# Mutating a nanobody against a Flavobacteriales receiver domain

The site posed a mixed chemical problem: a strand bearing hydrophobic side chains lay among acidic loop and helix residues, so a binder had to cover nonpolar surface while accommodating charge. The target was the cyclic-phosphate processing Receiver domain-containing protein from Flavobacteriales, and the binder was a 124-residue nanobody. All structures and binding outcomes were computed from modelled complexes, and none was measured.

Target sequence: MKKTPPSYLFLDDLRIPSEAYSYPFNPIFLEKDWIIVCSYSEFVEWITQNGLPDCVSFDHDLSDVESLQEKTGFDCANWLVEYCMDNRLDCPAFYCHSMNPVGKSKILGLLMQFKSFQKSQ

Starting nanobody: QVQLQESGGGLVQAGGSLRLSCAASGRTFTIQAMGWFRQAPGKEREFVATVRWSSGDTVYADFVKGRFTLSRDNAKNMVYLQMNSLKPEDTAVYYCGASNAISKLEKEEMFQYWGQGTQVTVSS

A model of the two together, with the target as the first chain:
């Protein structure tokens, strides 16, 4: 049987992982081979086609020029929670590399609450 | 960790054809797209064509105007650039690139892996 390597998903419309390394400082952005998605639509598409990644790092502020409605990294995190619940999957490991402190707090708060909820089950 | 090897470059007369190949090896499981850029002497590296690995969707630079066709062989981790109706202005070093991103692939900074380049020279 083939063992699938761990998958690391990086959500950012402007930066690549090496640019996020210096803020927030975290060597994981240089150590791992991150797959890069640049919008809400790409995030949903990739996970739907490839399954839940082992780890996700979120930016909050995204440009979604394909949509009449702007979607953020928080919308991606909400979608991820619903995807995990619908498919009975554990929340993946997560980071937030956003420079938007309000957005970062929203994303991390949601995911921490979800992980806590799953642990109580 | 990913190695890219181009082949198929050379000298050709205007109006002729060449087929470039690029093989990816190593830890290729994160590659989401592959493509070709080119650099003429004294110019910046410019986008030619990319293909998304899972879907096969291709994007071409405007100057291609149907003269080049990009294709992939997922089983062999290969991409091919068929270049027809070549012009002297197509003379450049052609670089194969591989990206872990699925969009914004006209930007060379979205590519994590590059080959050494292969020279294409089109004589008038």
């Amino acid at each position: 049987m083939k063992k699938t390597p761990p998958s690391y998903l990086f959500l950012d419309d402007l930066r690549i992982p090496s640019e996020a390394y210096s803020y927030p400082f975290n060597p994981i952005f240089l150590e791992k081979d991150w797959i890069i998605v640049c919008s809400y639509s790409e995030f949903v598409e990739w996970i739907t086609q490839n399954g839940l990644p082992d780890c996700v790092s979120f930016d909050h502020d995204l440009s979604d020029v394909e949509s009449l409605q702007e979607k953020t990294g928080f919308d991606c995190a909400n979608w991820l929670v619903e995807y995990c619940m619908d498919n009975r999957l554990d929340c993946p490991a997560f980071y937030c590399h956003s420079m938007n402190p309000v957005g970062k707090s929203k994303i991390l708060g949601l995911l921490m609450q979800f992980k806590s909820f799953q642990k109580s089950q | 960790q990913v190695q890219l090897q181009e082949s198929g470059g050379g000298l050709v007369q205007a109006g002729g054809s060449l087929r470039l190949s690029c093989a990816a090896s190593g830890r290729t499981f994160t590659i989401q797209a592959m493509g070709w850029f080119r650099q003429a002497p004294g110019k910046e590296r410019e986008f030619v064509a990319t293909v998304r690995w899972s879907s096969g969707d291709t994007v071409y630079a405007d100057f291609v105007k149907g003269r080049f066709t990009l294709s992939r062989d997922n089983a062999k981790n290969m991409v091919y650039l068929q270049m027809n109706s070549l012009k002297p202005e197509d003379t450049a070093v052609y670089y194969c690139g591989a990206s872990n991103a699925i969009s914004k692939l006209e930007k060379e900074e979205m590519f994590q892996y590059w080959g050494q380049g292969t020279q294409v020279t089109v004589s008038s």

Numbering is sequential along each chain and follows no antibody scheme. Every mutation was made in the binder, on the template, meaning the best design up to that point.

## 1. I102V

Ile102 in CDR3 paired its backbone with target Ile36 and packed against target Glu42. I102V was predicted to benefit binding, and this design became the template. Valine kept both interactions and also packed against target Val37, suggesting that a shorter β-branched side chain fitted better beside the strand.

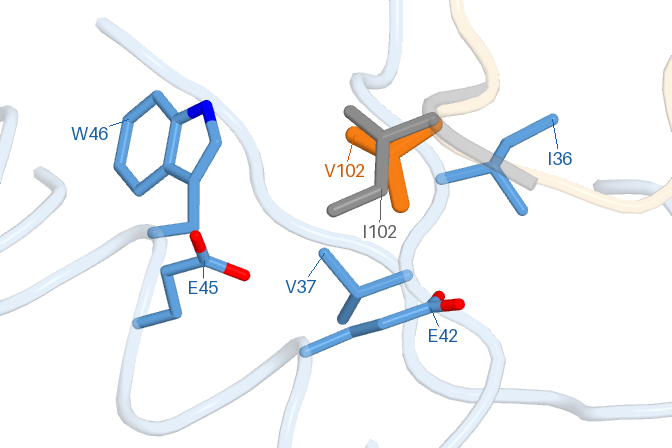
I102V near target Ile36, Val37 and Glu42, with the old side chain in gray, the new one in orange and target residues in blue. In every panel, a dashed line is a polar contact in that particular model; some don't hold up in repeat predictions, and the text doesn't count them.

## 2. T30I and K104P

Thr30 in CDR1 rested on target Asp33 and Ile35, and Lys104 in CDR3 on target Asp13 and Cys38. With both mutations, predicted recognition deteriorated sharply. No reliable binding geometry emerged. Proline removed a positive charge near an aspartate and may have distorted the loop, although either mutation could have contributed.

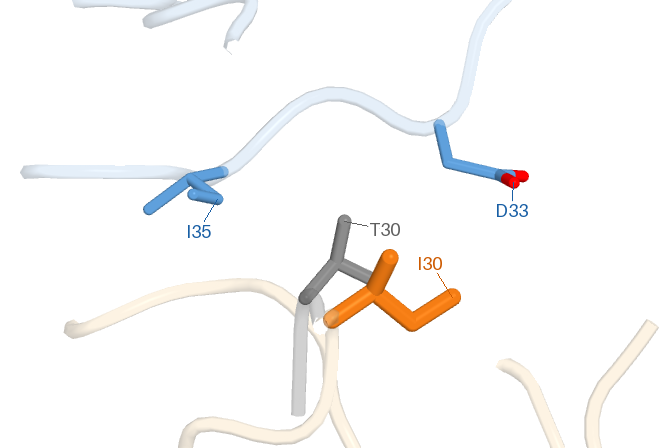
T30I overlaid on the template's pose, with target Asp33 and Ile35.

## 3. T30I and S103Y

T30I, beside target Asp33 and Ile35, was next combined with a mutation of CDR3 Ser103, which hydrogen-bonded to target Glu42. The pair rendered the binder far less potent in the prediction. The complex could not be modelled with confidence. Tyrosine was perhaps too large to reproduce serine's short hydrogen bond, but it was not tested alone.

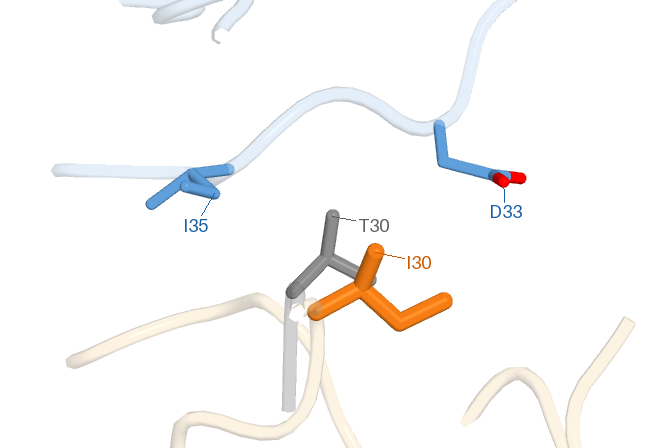
T30I superimposed on the template's pose, beside target Asp33 and Ile35.

## 4. N100R

Asn100 in CDR3 hydrogen-bonded to the backbone of target Trp34 and paired its own backbone with target Ile36. Per the model, N100R greatly lowered affinity. The binder's placement became uncertain, leaving no contacts to explain why this template did not accommodate arginine.

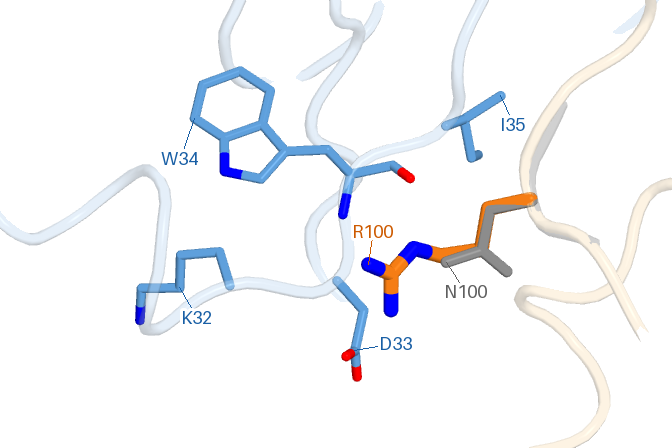
N100R placed on the template's pose, with target Lys32, Asp33, Trp34 and Ile35.

## 5. T30I

Thr30, lying against target Asp33 and Ile35, was now mutated alone. T30I was predicted to be detrimental, and the template was retained. Isoleucine touched the same residues, so contacts did not explain the loss; a hydroxyl may simply have suited the neighbouring carboxylate better. The milder decline suggested that K104P and S103Y had added penalties of their own.

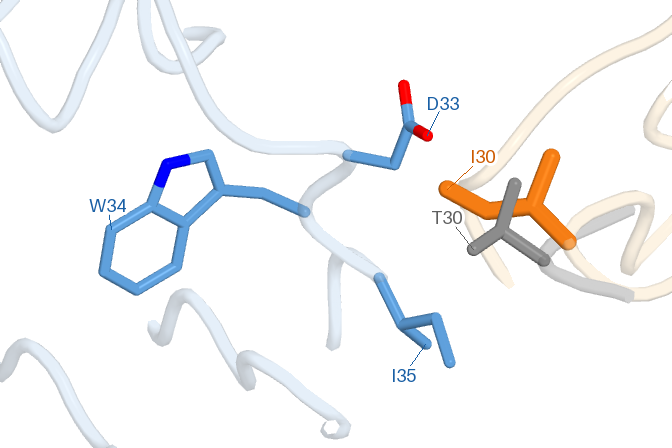
T30I beside target Asp33, Trp34 and Ile35.

## 6. F29D and E109Y

Phe29 in CDR1 packed on target Pro5, while Glu109 in CDR3 only grazed target Ile16. Once both were replaced, modelled recognition deteriorated. Asp29 scarcely reached Pro5, and Tyr109 merely brushed target Leu14 and Ile16. Packing was thus lost with little in return, though neither mutation could be singled out.

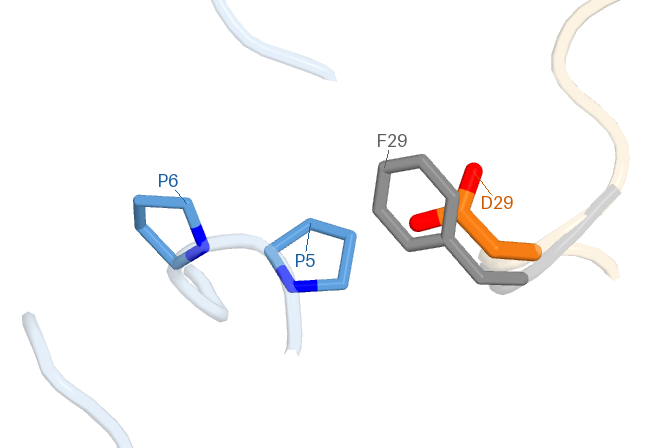
F29D near target Pro5 and Pro6.

## 7. A101D and Y113G

Within CDR3, Ala101 packed on target Ile36, and Tyr113 lightly touched target Asp33. These mutations left the binder much less potent, according to the calculation. No dependable pose was found. Aspartate would have pressed a charge against a hydrophobic side chain, and glycine may have loosened the loop's base.

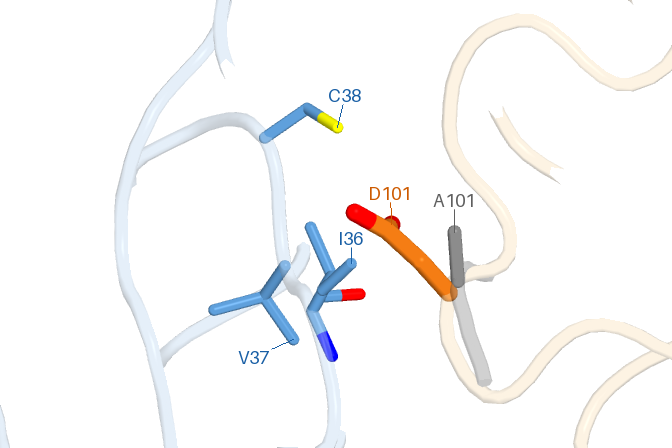
A101D overlaid on the template's pose, with target Ile36, Val37 and Cys38.

## 8. N100L and S103H

Asn100 hydrogen-bonded to the backbones of target Trp34 and Ile36, and Ser103 to target Glu42. Per the model, the pair probably lowered affinity by a large margin. The docking was unreliable. Leucine's side chain cannot form hydrogen bonds, and histidine may have crowded the space that serine occupied.

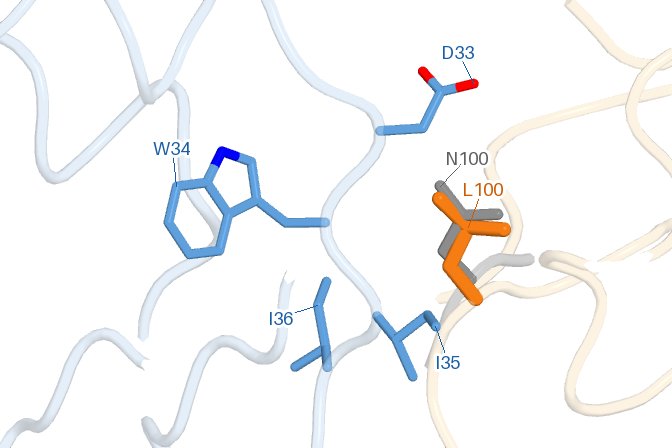
N100L beside target Asp33, Trp34, Ile35 and Ile36.

## 9. N100I and Y113R

Asn100, bonded to the target strand, was mutated together with Tyr113, which skimmed target Asp33. The combination was predicted to be strongly detrimental. Again, no trustworthy complex resulted. Isoleucine, like leucine, offered no polar group to the target backbone, but Y113R could also have been responsible.

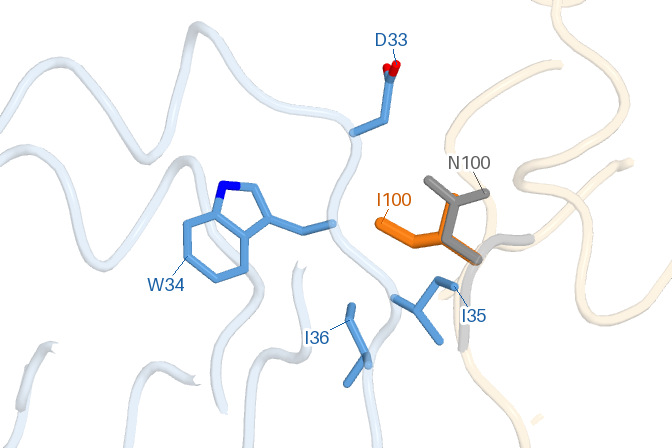
N100I alongside target Asp33, Trp34, Ile35 and Ile36.

## 10. N100R and M110Y

Asn100 held the backbones of target Trp34 and Ile36, while Met110 in CDR3 packed on target Ile16. With both mutations, predicted recognition improved, and this design became the template.

Arg100 preserved the hydrogen bonds, packed on target Asp33 and Trp34, and formed a salt bridge with Asp33. Tyr110 covered target Ile16 and Ile36 and hydrogen-bonded to the backbone of target Leu14. Binder Lys104 gained a hydrogen bond to the backbone of target Asp13, while binder Thr30 eased away from target Ile35. Since N100R alone had fared poorly, Tyr110 may have secured a pose in which arginine was useful; M110Y was never tested alone.

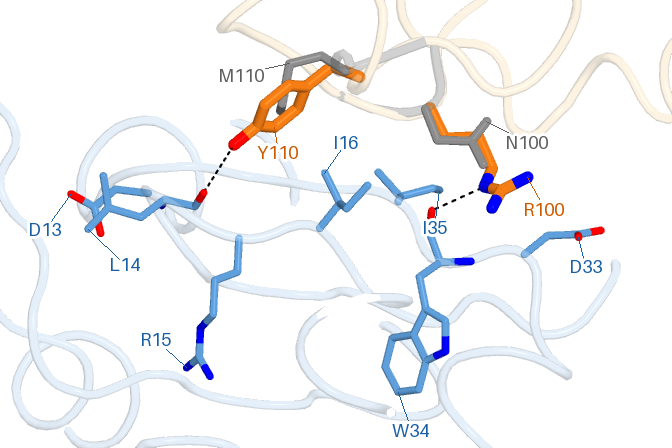
N100R and M110Y with target Asp13, Leu14, Arg15, Ile16, Asp33, Trp34 and Ile35.

## 11. T30I

In the new template, Thr30 made only glancing contact with target Asp33 and Ile35. T30I rendered the binder far less potent in the model. No confident placement was obtained. The light contacts did not account for so large an effect; threonine may have helped to shape CDR1.

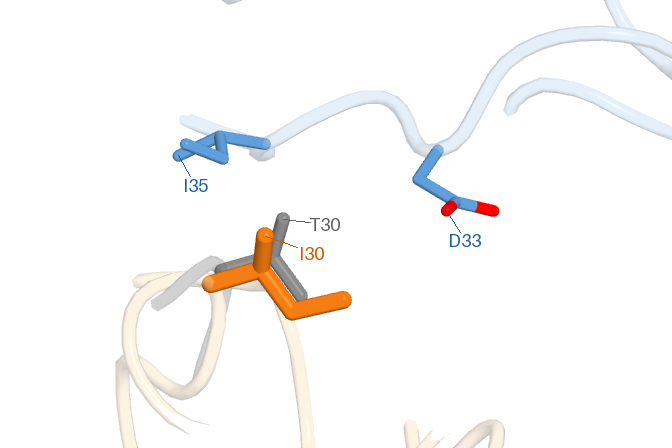
T30I set onto the template's pose, near target Asp33 and Ile35.

## 12. Q32K and E109D

Binder Gln32 in CDR1 packed on target Ile35 and hydrogen-bonded to target Trp46, whereas Glu109 lay at the fringe of target Ile16. Per the model, the mutations sharply lowered affinity. The pose was uncertain. Lysine cannot accept a hydrogen bond from the tryptophan indole, a plausible cause that was not separated from E109D.

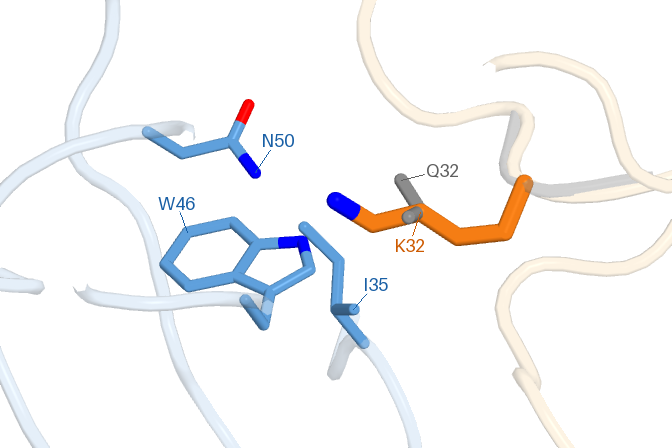
Q32K overlaid on the template's pose, with target Ile35, Trp46 and Asn50.

## 13. R27Y and F29D

In CDR1, Arg27 formed a salt bridge with target Asp33, and Phe29 packed on target Pro5. The pair was predicted to be beneficial and was carried forward as the template. Tyr27 made no persistent target contact and Asp29 only grazed Pro5, but binder Thr30 regained its packing on target Ile35. CDR1 may have resettled, with Arg100 still available to pair with Asp33. Neither mutation could be credited alone, and F29D had also appeared in the less favorable design 6.

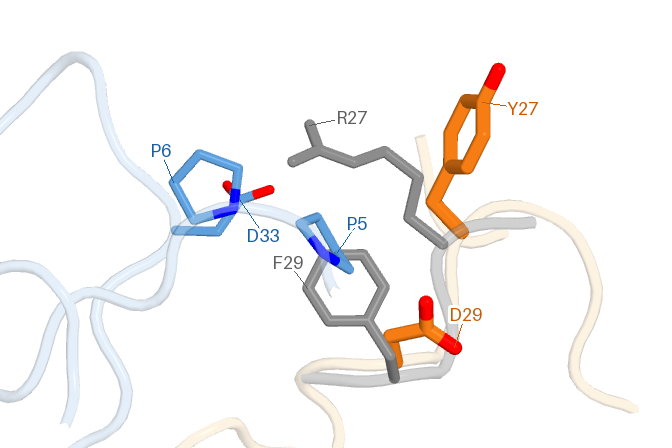
F29D and R27Y near target Pro5, Pro6 and Asp33.

## 14. Y110K

Tyr110 packed on target Ile16 and Ile36 and hydrogen-bonded to the backbone of target Leu14. With Y110K, computed recognition deteriorated markedly. Lysine only brushed target residues Asp13 to Ile16 and Cys38, and binder Lys104 lost its hydrogen bond to target Asp13. A flexible, charged chain apparently could not replace a ring that both covered hydrophobic surface and positioned a hydroxyl.

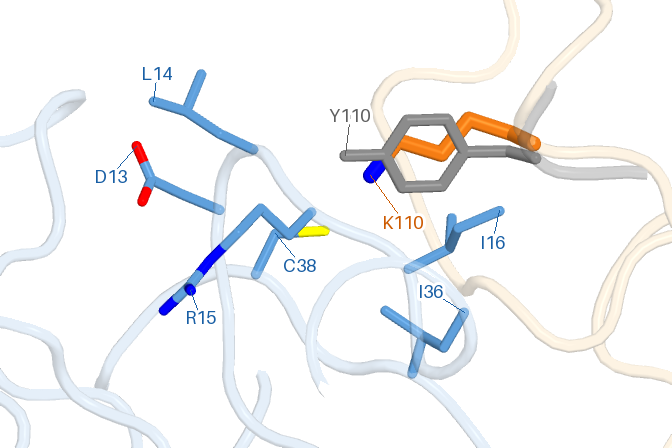
Y110K among target Asp13, Leu14, Arg15, Ile16, Ile36 and Cys38.

## 15. R52D and Y113T

Arg52 in CDR2, originally salt-bridged to target Glu45, now touched it only lightly, as Tyr113 did target Asp33. The mutations were predicted to make the binder much less potent. Neither new residue held a steady target contact, and binder Thr30 lost its packing on target Ile35. Asp52 may have been repelled by Glu45, or Thr113 may have supported the loop less well.

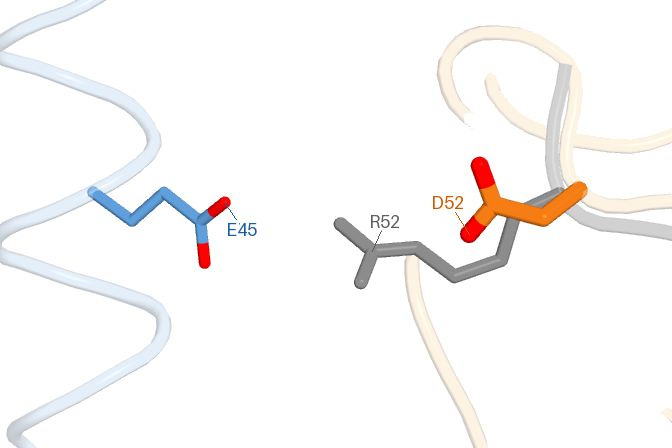
R52D near target Glu45.

## 16. D29G and A101T

Asp29 made marginal contact with target Pro5, and Ala101 sat against target Ile36. Per the model, the pair probably lowered affinity severely. No credible pose was recovered. Threonine may have been too bulky between the strand-pairing residues, or glycine may have made CDR1 too flexible.

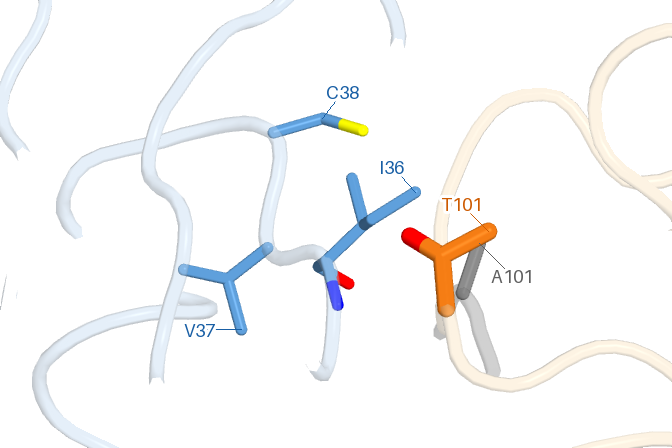
A101T superimposed on the template's pose, with target Ile36, Val37 and Cys38.

## Final design and site requirements

Design 13 was the best overall, carrying R27Y, F29D, N100R, I102V and M110Y. It had a confidently modelled interface and was predicted to bind far better than the starting nanobody.

Final nanobody: QVQLQESGGGLVQAGGSLRLSCAASGYTDTIQAMGWFRQAPGKEREFVATVRWSSGDTVYADFVKGRFTLSRDNAKNMVYLQMNSLKPEDTAVYYCGASRAVSKLEKEEYFQYWGQGTQVTVSS

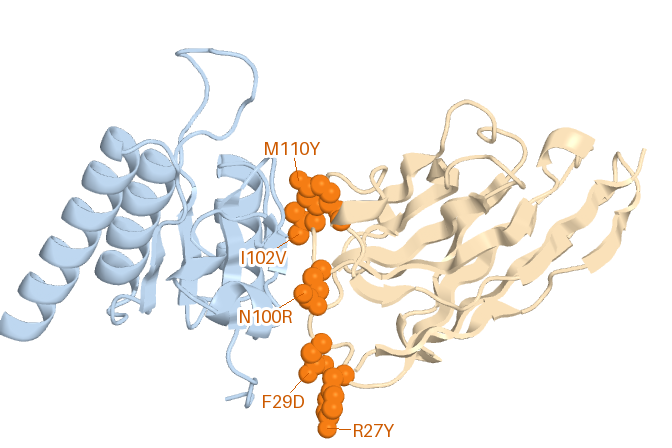
The final complex, with the target in pale blue, the binder in pale orange and side chains differing from the start as orange spheres.

The predictions favored a CDR3 that paired its backbone with target Ile36 through positions 100 and 102, with small Ala101 between them and compact valine at 102. Arg100 engaged target Asp33 and Trp34, but was favored only alongside Tyr110, whose ring covered target Ile16 and Ile36 while the residue bonded to target Leu14. Ser103 supplied a small donor for target Glu42, and Lys104 reached target Asp13 and Cys38. In CDR1, polar Thr30 and Gln32 flanked target Ile35, with Gln32 bonding to target Trp46. Framework Gln1 added a hydrogen bond to target Asp33.

The clearest mutations to avoid were isoleucine at 30, lysine at 110 and arginine at 100 with Met110 still in place. With less certainty, because they were tested only in pairs, the predictions also disfavored aliphatic residues at 100, larger residues at 101 or 103, proline at 104, lysine at 32, aspartate at 52 and replacement of Glu109 or Tyr113.